Designing a minibinder against a Burkholderia PAAR domain

The target is a PAAR domain-containing protein from Burkholderia contaminans: MQDIVCEGDMTDHGGVVMQGFANSDLNGRKIAGLGHLVSCPKCKGVFPIAEGSPSYDIDGVPVALHNMKTSCGASLIAGGSHGSVG

The starting binder has 79 residues: GDEELSDEQFEKMAKNFKEKAKNMAKQAKEQIEELLKEPGGREQAEKVAKAFRETFRRMARYYARRLLRRRRRRRRRRG

Backbone model:
Amino acid sequence: MQDIVCEGDMTDHGGVVMQGFANSDLNGRKIAGLGHLVSCPKCKGVFPIAEGSPSYDIDGVPVALHNMKTSCGASLIAGGSHGSVG
Amino acid sequence: GDEELSDEQFEKMAKNFKEKAKNMAKQAKEQIEELLKEPGGREQAEKVAKAFRETFRRMARYYARRLLRRRRRRRRRRG
Repeated sequence: MQDIVCEGDMTDHGGVVMQGFANSDLNGRKIAGLGHLVSCPKCKGVFPIAEGSPSYDIDGVPVALHNMKTSCGASLIAGGSHGSVG
Repeated sequence: GDEELSDEQFEKMAKNFKEKAKNMAKQAKEQIEELLKEPGGREQAEKVAKAFRETFRRMARYYARRLLRRRRRRRRRRG
């Protein structure tokens, strides 16, 4: 069981998740998924989330979970979010 | 949890995938165009392009698997 990543969560590169699903949130924070954009100061760009849950999606887009990777190689840190998959 | 989608729900999923793919391509293009304006930005632009291309392939593979599983479930086989 892994925590769900949301807009506003950070990465181990010091980046921030900038996007989430428009109508799916946890405690007022939009849930993030495969393809949502993440800033990355270390890699000097904005990169999409590159992984998502194999078993849980929203409208066909897999939900991003703690420790999943962005396309620049950063690990997502689910912080302040306490929702789980399911 | 993904056992059966109505035809309407599946069409919504296809439309959502197309919109997300289009937005992702636009974001990649905008970043790459800005990077190519800088001295030495070509290498970074190539990294960004590769990152977006790989992520798009993952999204497309996931969508295709959902579509193919639905078609296989509706298909009848003799024998």

The binder lays two helices across the target's strands at G35 to L37 and K44 to I49, and over nearby loops. The site combines nonpolar side chains such as L37, F47, P48 and V61 with exposed backbone and the acidic D57 and D59. All structures and outcomes here are computed predictions, untested by experiment. Each design is made from the best design so far and compared with it.

The first design makes F52T in the binder's second helix, where the phenylalanine rests on the target's L37 and P48. The predicted effect is strongly negative, and the binder can no longer be placed with confidence. Threonine is probably too small to cover this nonpolar patch.

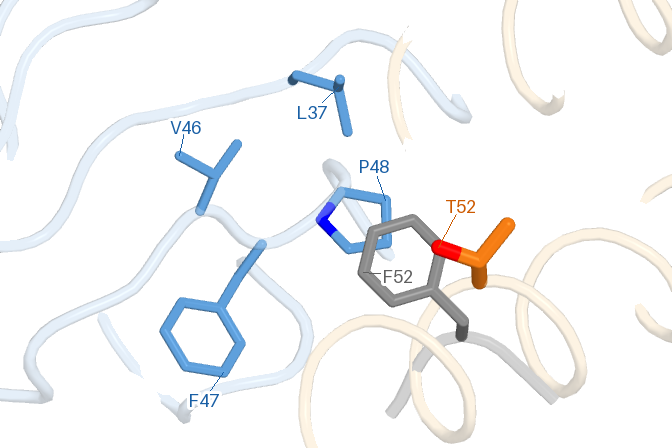
F52T near the target's L37, F47 and P48, with the old side chain in gray, the new one in orange and target residues in blue. Dashes in these pictures mark polar contacts in a single prediction; the description keeps to bonds found in a majority of the models.

Next come R58D, Y62F and R66A. R58 hydrogen-bonds to the backbone of the target's A50, while Y62 and R66 hold its D57 by a hydrogen bond and a salt bridge. Together they have a strongly negative predicted effect, leaving no reliable complex. Removing these polar partners while adding an acid may suit this acidic region poorly.

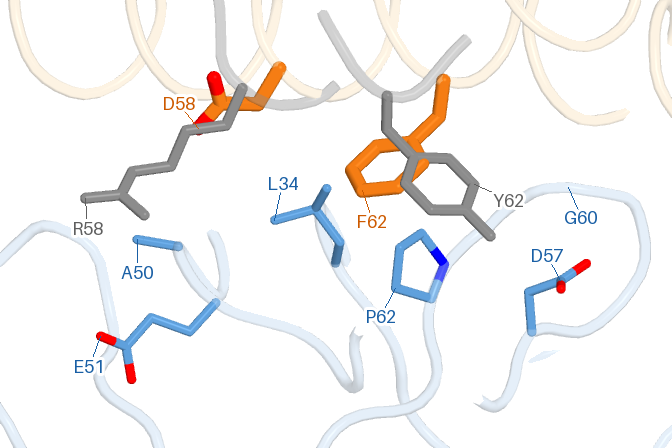
Y62F and R58D near the target's A50, E51 and D57.

Another design combines M13E, V48I and A51P. M13 lies against the target's D59 and G60, V48 against its F47, and A51 against F47 and S71. The predicted effect is strongly negative, with the binder's position uncertain. Proline could disrupt the helix, and glutamate could repel D59.

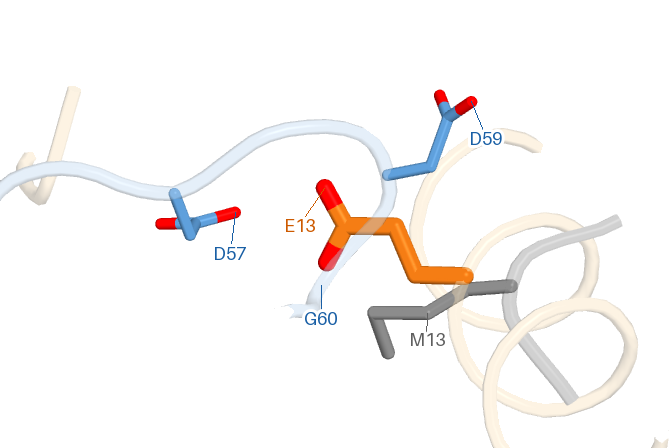
M13E beside the target's D57, D59 and G60.

Q44D, F52H and R66K change the residues meeting the target's C43 backbone, its L37 and P48, and its D57, respectively. No dependable complex emerges, and the predicted effect is strongly negative. A smaller, more polar ring at 52 is a plausible cause, though it is not tested alone.

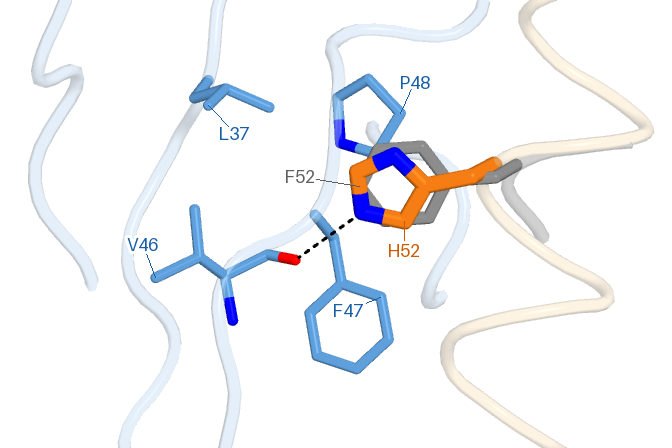
F52H by the target's L37, F47 and P48.

K20N and M24Q alter first-helix residues touching the target's V61 and P48, while A51R replaces the alanine against its F47. The set has a strongly negative predicted effect and no trustworthy placement. Polar amides may suit those nonpolar partners badly, and arginine may be too bulky.

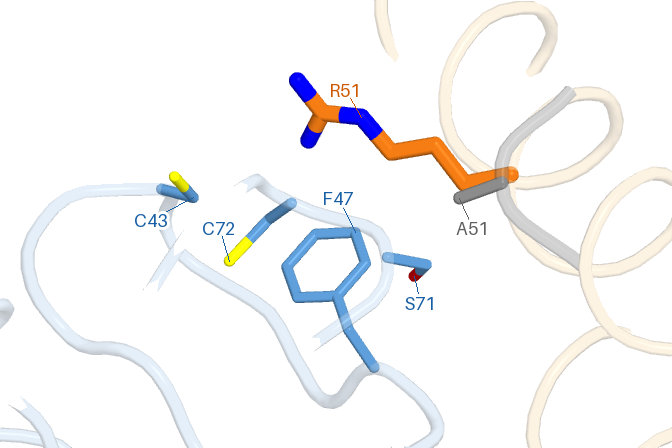
A51R near the target's F47 and S71.

T55I changes only the threonine resting on the target's P48. The predicted effect is strongly negative, and the binding arrangement becomes unclear. Isoleucine is more hydrophobic but also longer, so space may be tight here.

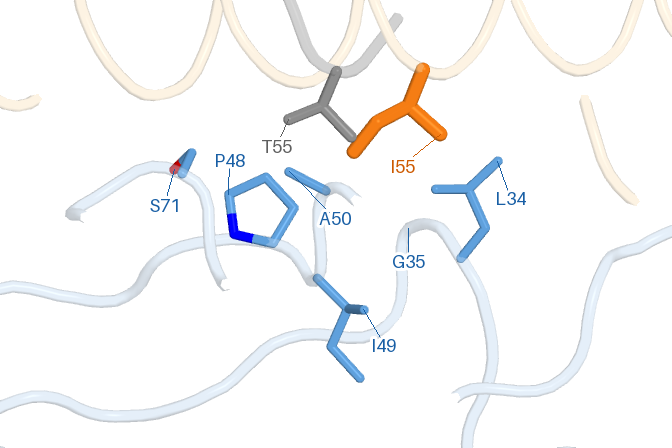
T55I among the target's L34, P48 and A50.

Y62W replaces the tyrosine that hydrogen-bonds to the target's D57 and touches G60 and P62. Here the predicted effect is negative. Tryptophan lies against the target's P54 and P62 but gives up the bond to D57, apparently a poor trade in this setting.

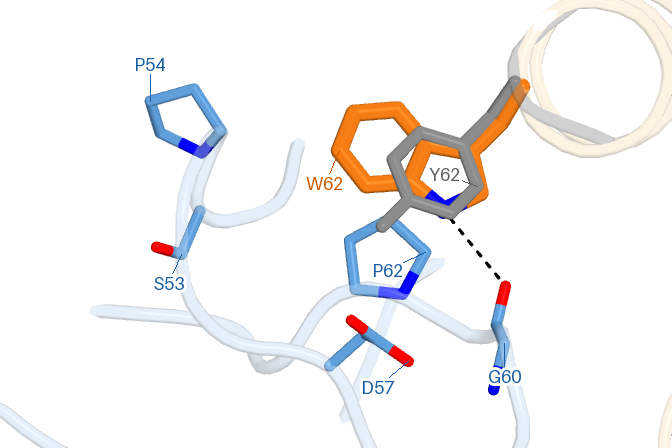
Y62W near the target's P54, D57 and P62.

Q27L, Q44V and Y62H replace residues that meet the target's L37, C43 backbone and D57, respectively. Their predicted effect is strongly negative, with no convincing placement. Valine's side chain cannot hydrogen-bond as Q44 does, but any of the three could be responsible.

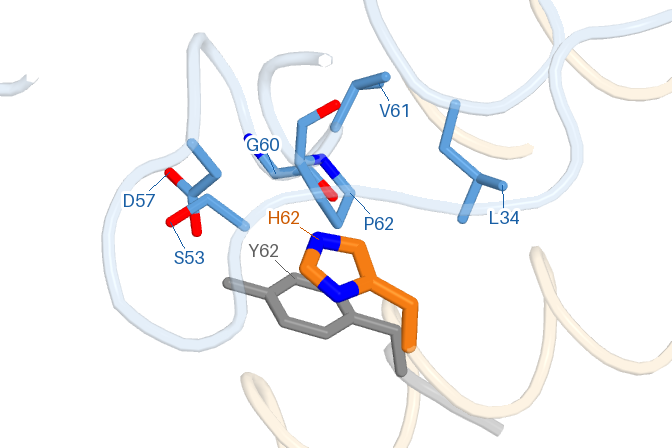
Y62H, laid onto the earlier design's pose, near the target's D57, G60 and P62.

Still on the starting sequence, K20I replaces a first-helix lysine that leans on the target's V61. The predicted effect is strongly positive, making this the best design so far. Isoleucine touches the target's G35 and H36 as well as V61, and the binder's F17, M24 and Q27 gain contacts too. A branched hydrophobic side chain probably fills this spot better than a flexible, charged one, helping the helix settle.

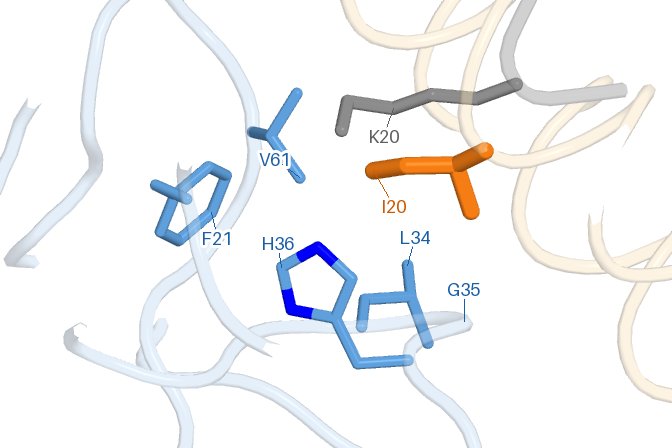
K20I among the target's G35, H36 and V61.

With I20 in place, the next design adds K12R, T55V and Y62W. K12 touches the target's D59, T55 its P48, and Y62 now just its P62. The predicted effect is positive, and all three carry forward. R12 forms a salt bridge with D59, V55 extends its contact to A50, and W62 spans the target's L34, P54 and P62. The binder's N16 also gains a bond to the target's I58 backbone.

No single substitution can take the credit. Valine keeps threonine's size, which may be why it fits where isoleucine seemed not to. Tryptophan may cost less now because the tyrosine has already lost its bond to D57.

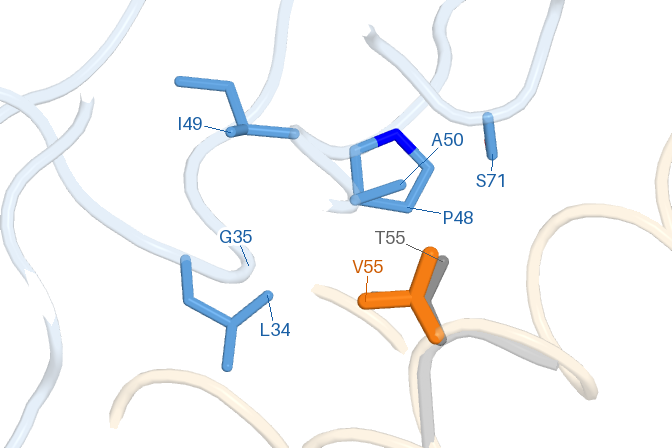
T55V by the target's P48 and A50.

N16T, F17M and R58Q follow. N16 and R58 bond to the target's backbone at I58 and A50, and F17 covers its G60 and V61. The predicted effect is neutral, and the set is not kept. T16 bonds to D59 instead, M17 retains V61, and Q58 only grazes the target. Gains and losses may cancel, or these contacts may matter little.

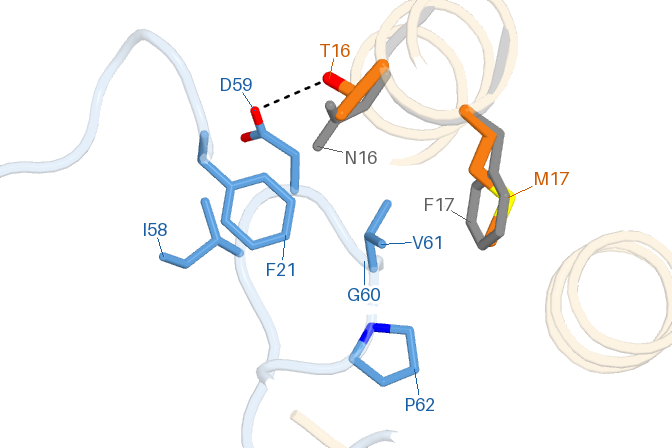
N16T and F17M near the target's F21, D59 and V61.

The next design carries R12K, I20Q and V48I, at positions meeting the target's D59, its G35, H36 and V61, and its F47, respectively. The predicted effect is strongly negative. Q20 hydrogen-bonds to the target's Q19 and G35 backbone but leaves V61, as do the binder's N16 and F17. K12 loses the salt bridge, while I48 still touches F47. Given the result for K20I, lost hydrophobic contact at 20 is the likeliest cause.

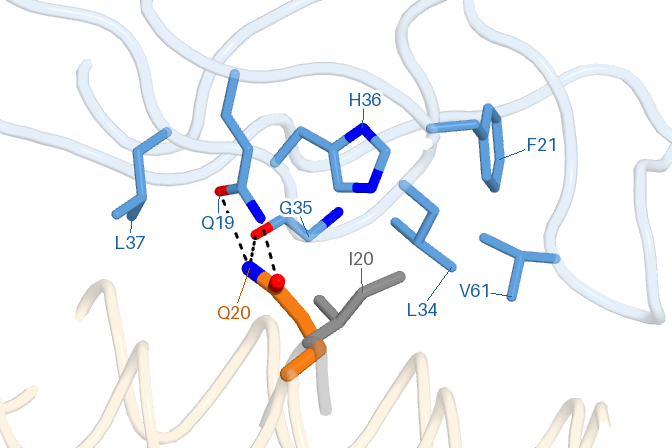
I20Q near the target's Q19, G35 and V61.

Q31N shortens a glutamine that lies on the target's G45 and V46 and bonds to the V46 backbone. Its predicted effect is strongly negative. Asparagine keeps the bond but loses the packing, and contacts made by the binder's N16, Q44 and A51 disappear. The shorter side chain may pull the binder out of position to reach its partner.

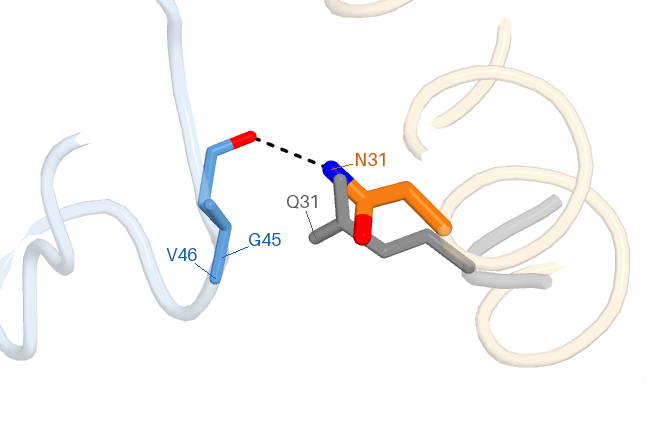
Q31N beside the target's G45 and V46.

A51S adds a hydroxyl to the alanine against the target's F47 and S71. The predicted effect is neutral, so alanine stays. Serine keeps the same neighbors, suggesting that either small side chain fits.

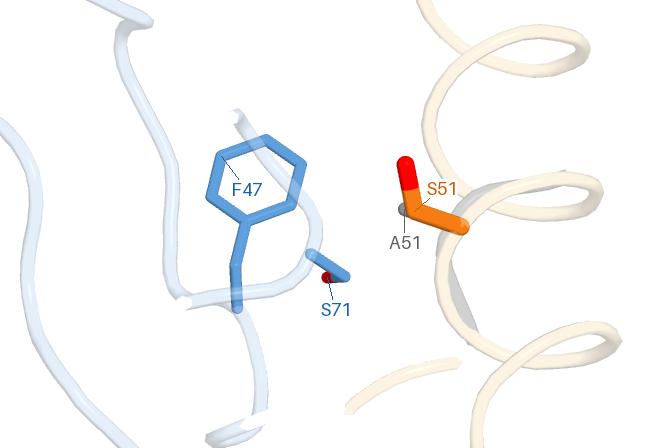
A51S by the target's F47 and S71.

F17Y, F52Y and E54M come together. F17 covers the target's G60 and V61, F52 now spans L37 and V46 to P48, and E54 has no lasting contact. The predicted effect is positive, and this becomes the best design so far. Both tyrosines keep the ring contacts and add hydrogen bonds to the target's backbone, Y17 at G60 and Y52 at V46, while M54 reaches its S71. Adding bonds without sacrificing packing probably helps, though the individual contributions are unknown.

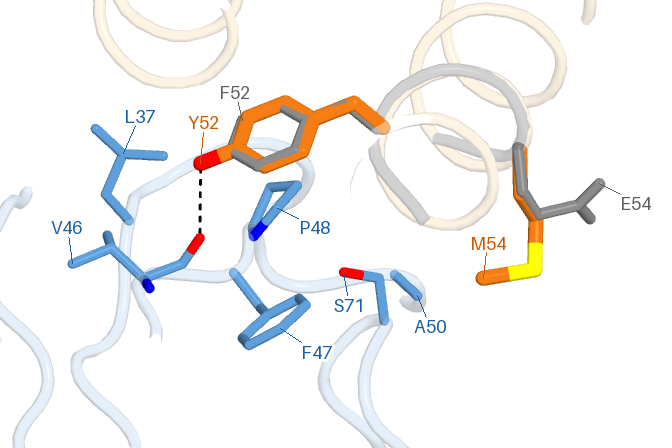
F52Y and E54M near the target's V46, F47 and S71.

R66K, now on its own, replaces the arginine paired with the target's D57. The predicted effect is neutral, and arginine stays. Lysine keeps the salt bridge, so either positive charge seems to serve.

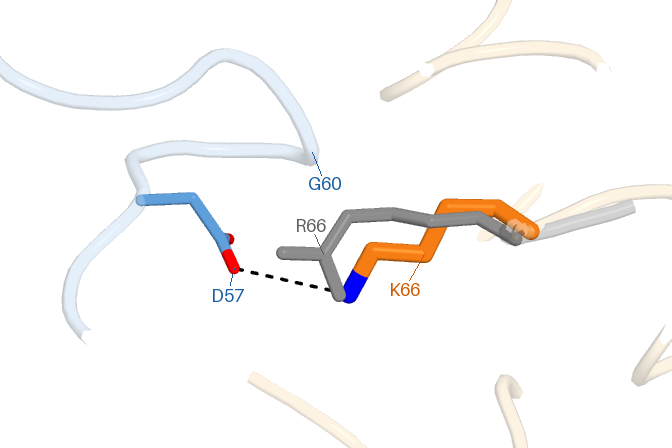
R66K near the target's D57 and G60.

M13I, A14V and V48I change a residue on the target's D59 and G60, one with no stable contact, and one on its F47. The predicted effect is neutral, and they are not kept. Contacts are unchanged, suggesting tolerance for these nonpolar swaps and pointing away from V48I as the cause of earlier losses.

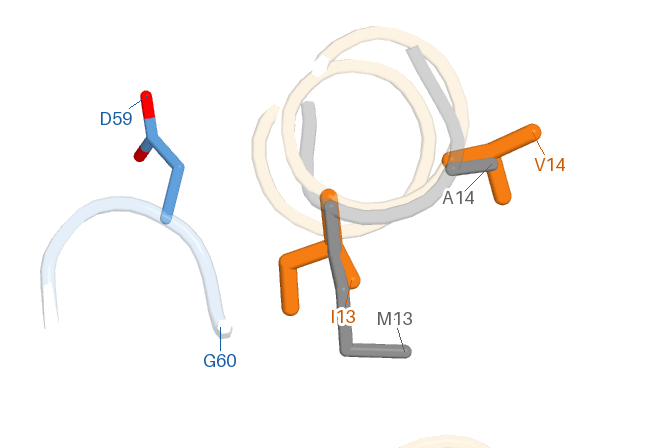
M13I and A14V, with the target's D59 and G60.

The best design overall carries K12R, F17Y, K20I, F52Y, E54M, T55V and Y62W. It is predicted to be far better than the start, with a confidently modelled interface: GDEELSDEQFERMAKNYKEIAKNMAKQAKEQIEELLKEPGGREQAEKVAKAYRMVFRRMARWYARRLLRRRRRRRRRRG

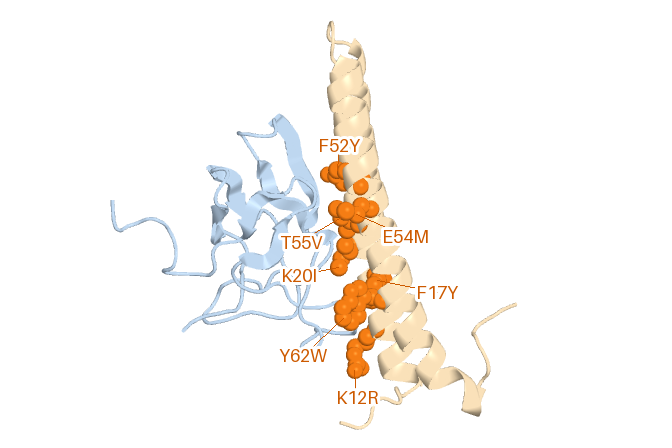
The final complex, with the target in pale blue, the binder in pale orange and side chains that differ from the start as orange spheres.

For this target, the predictions favor a hydrophobic isoleucine at binder position 20 against the target's G35, H36 and V61, a large aromatic at 52 over L37 and P48, and glutamine's full reach at 31 to V46. They lean toward compact side chains at 51 and 55. With less certainty, since these arrive in groups, they favor tyrosines at 17 and 52 that bond to the target's backbone, methionine at 54, and arginine at 12 facing D59. Either arginine or lysine at 66 suits D57, while tryptophan at 62 depends on context. The predictions argue against shrinking 31 or 52 and against isoleucine at 55, and more tentatively against polar residues at 20, proline or bulk at 51, and acids near the target's aspartates.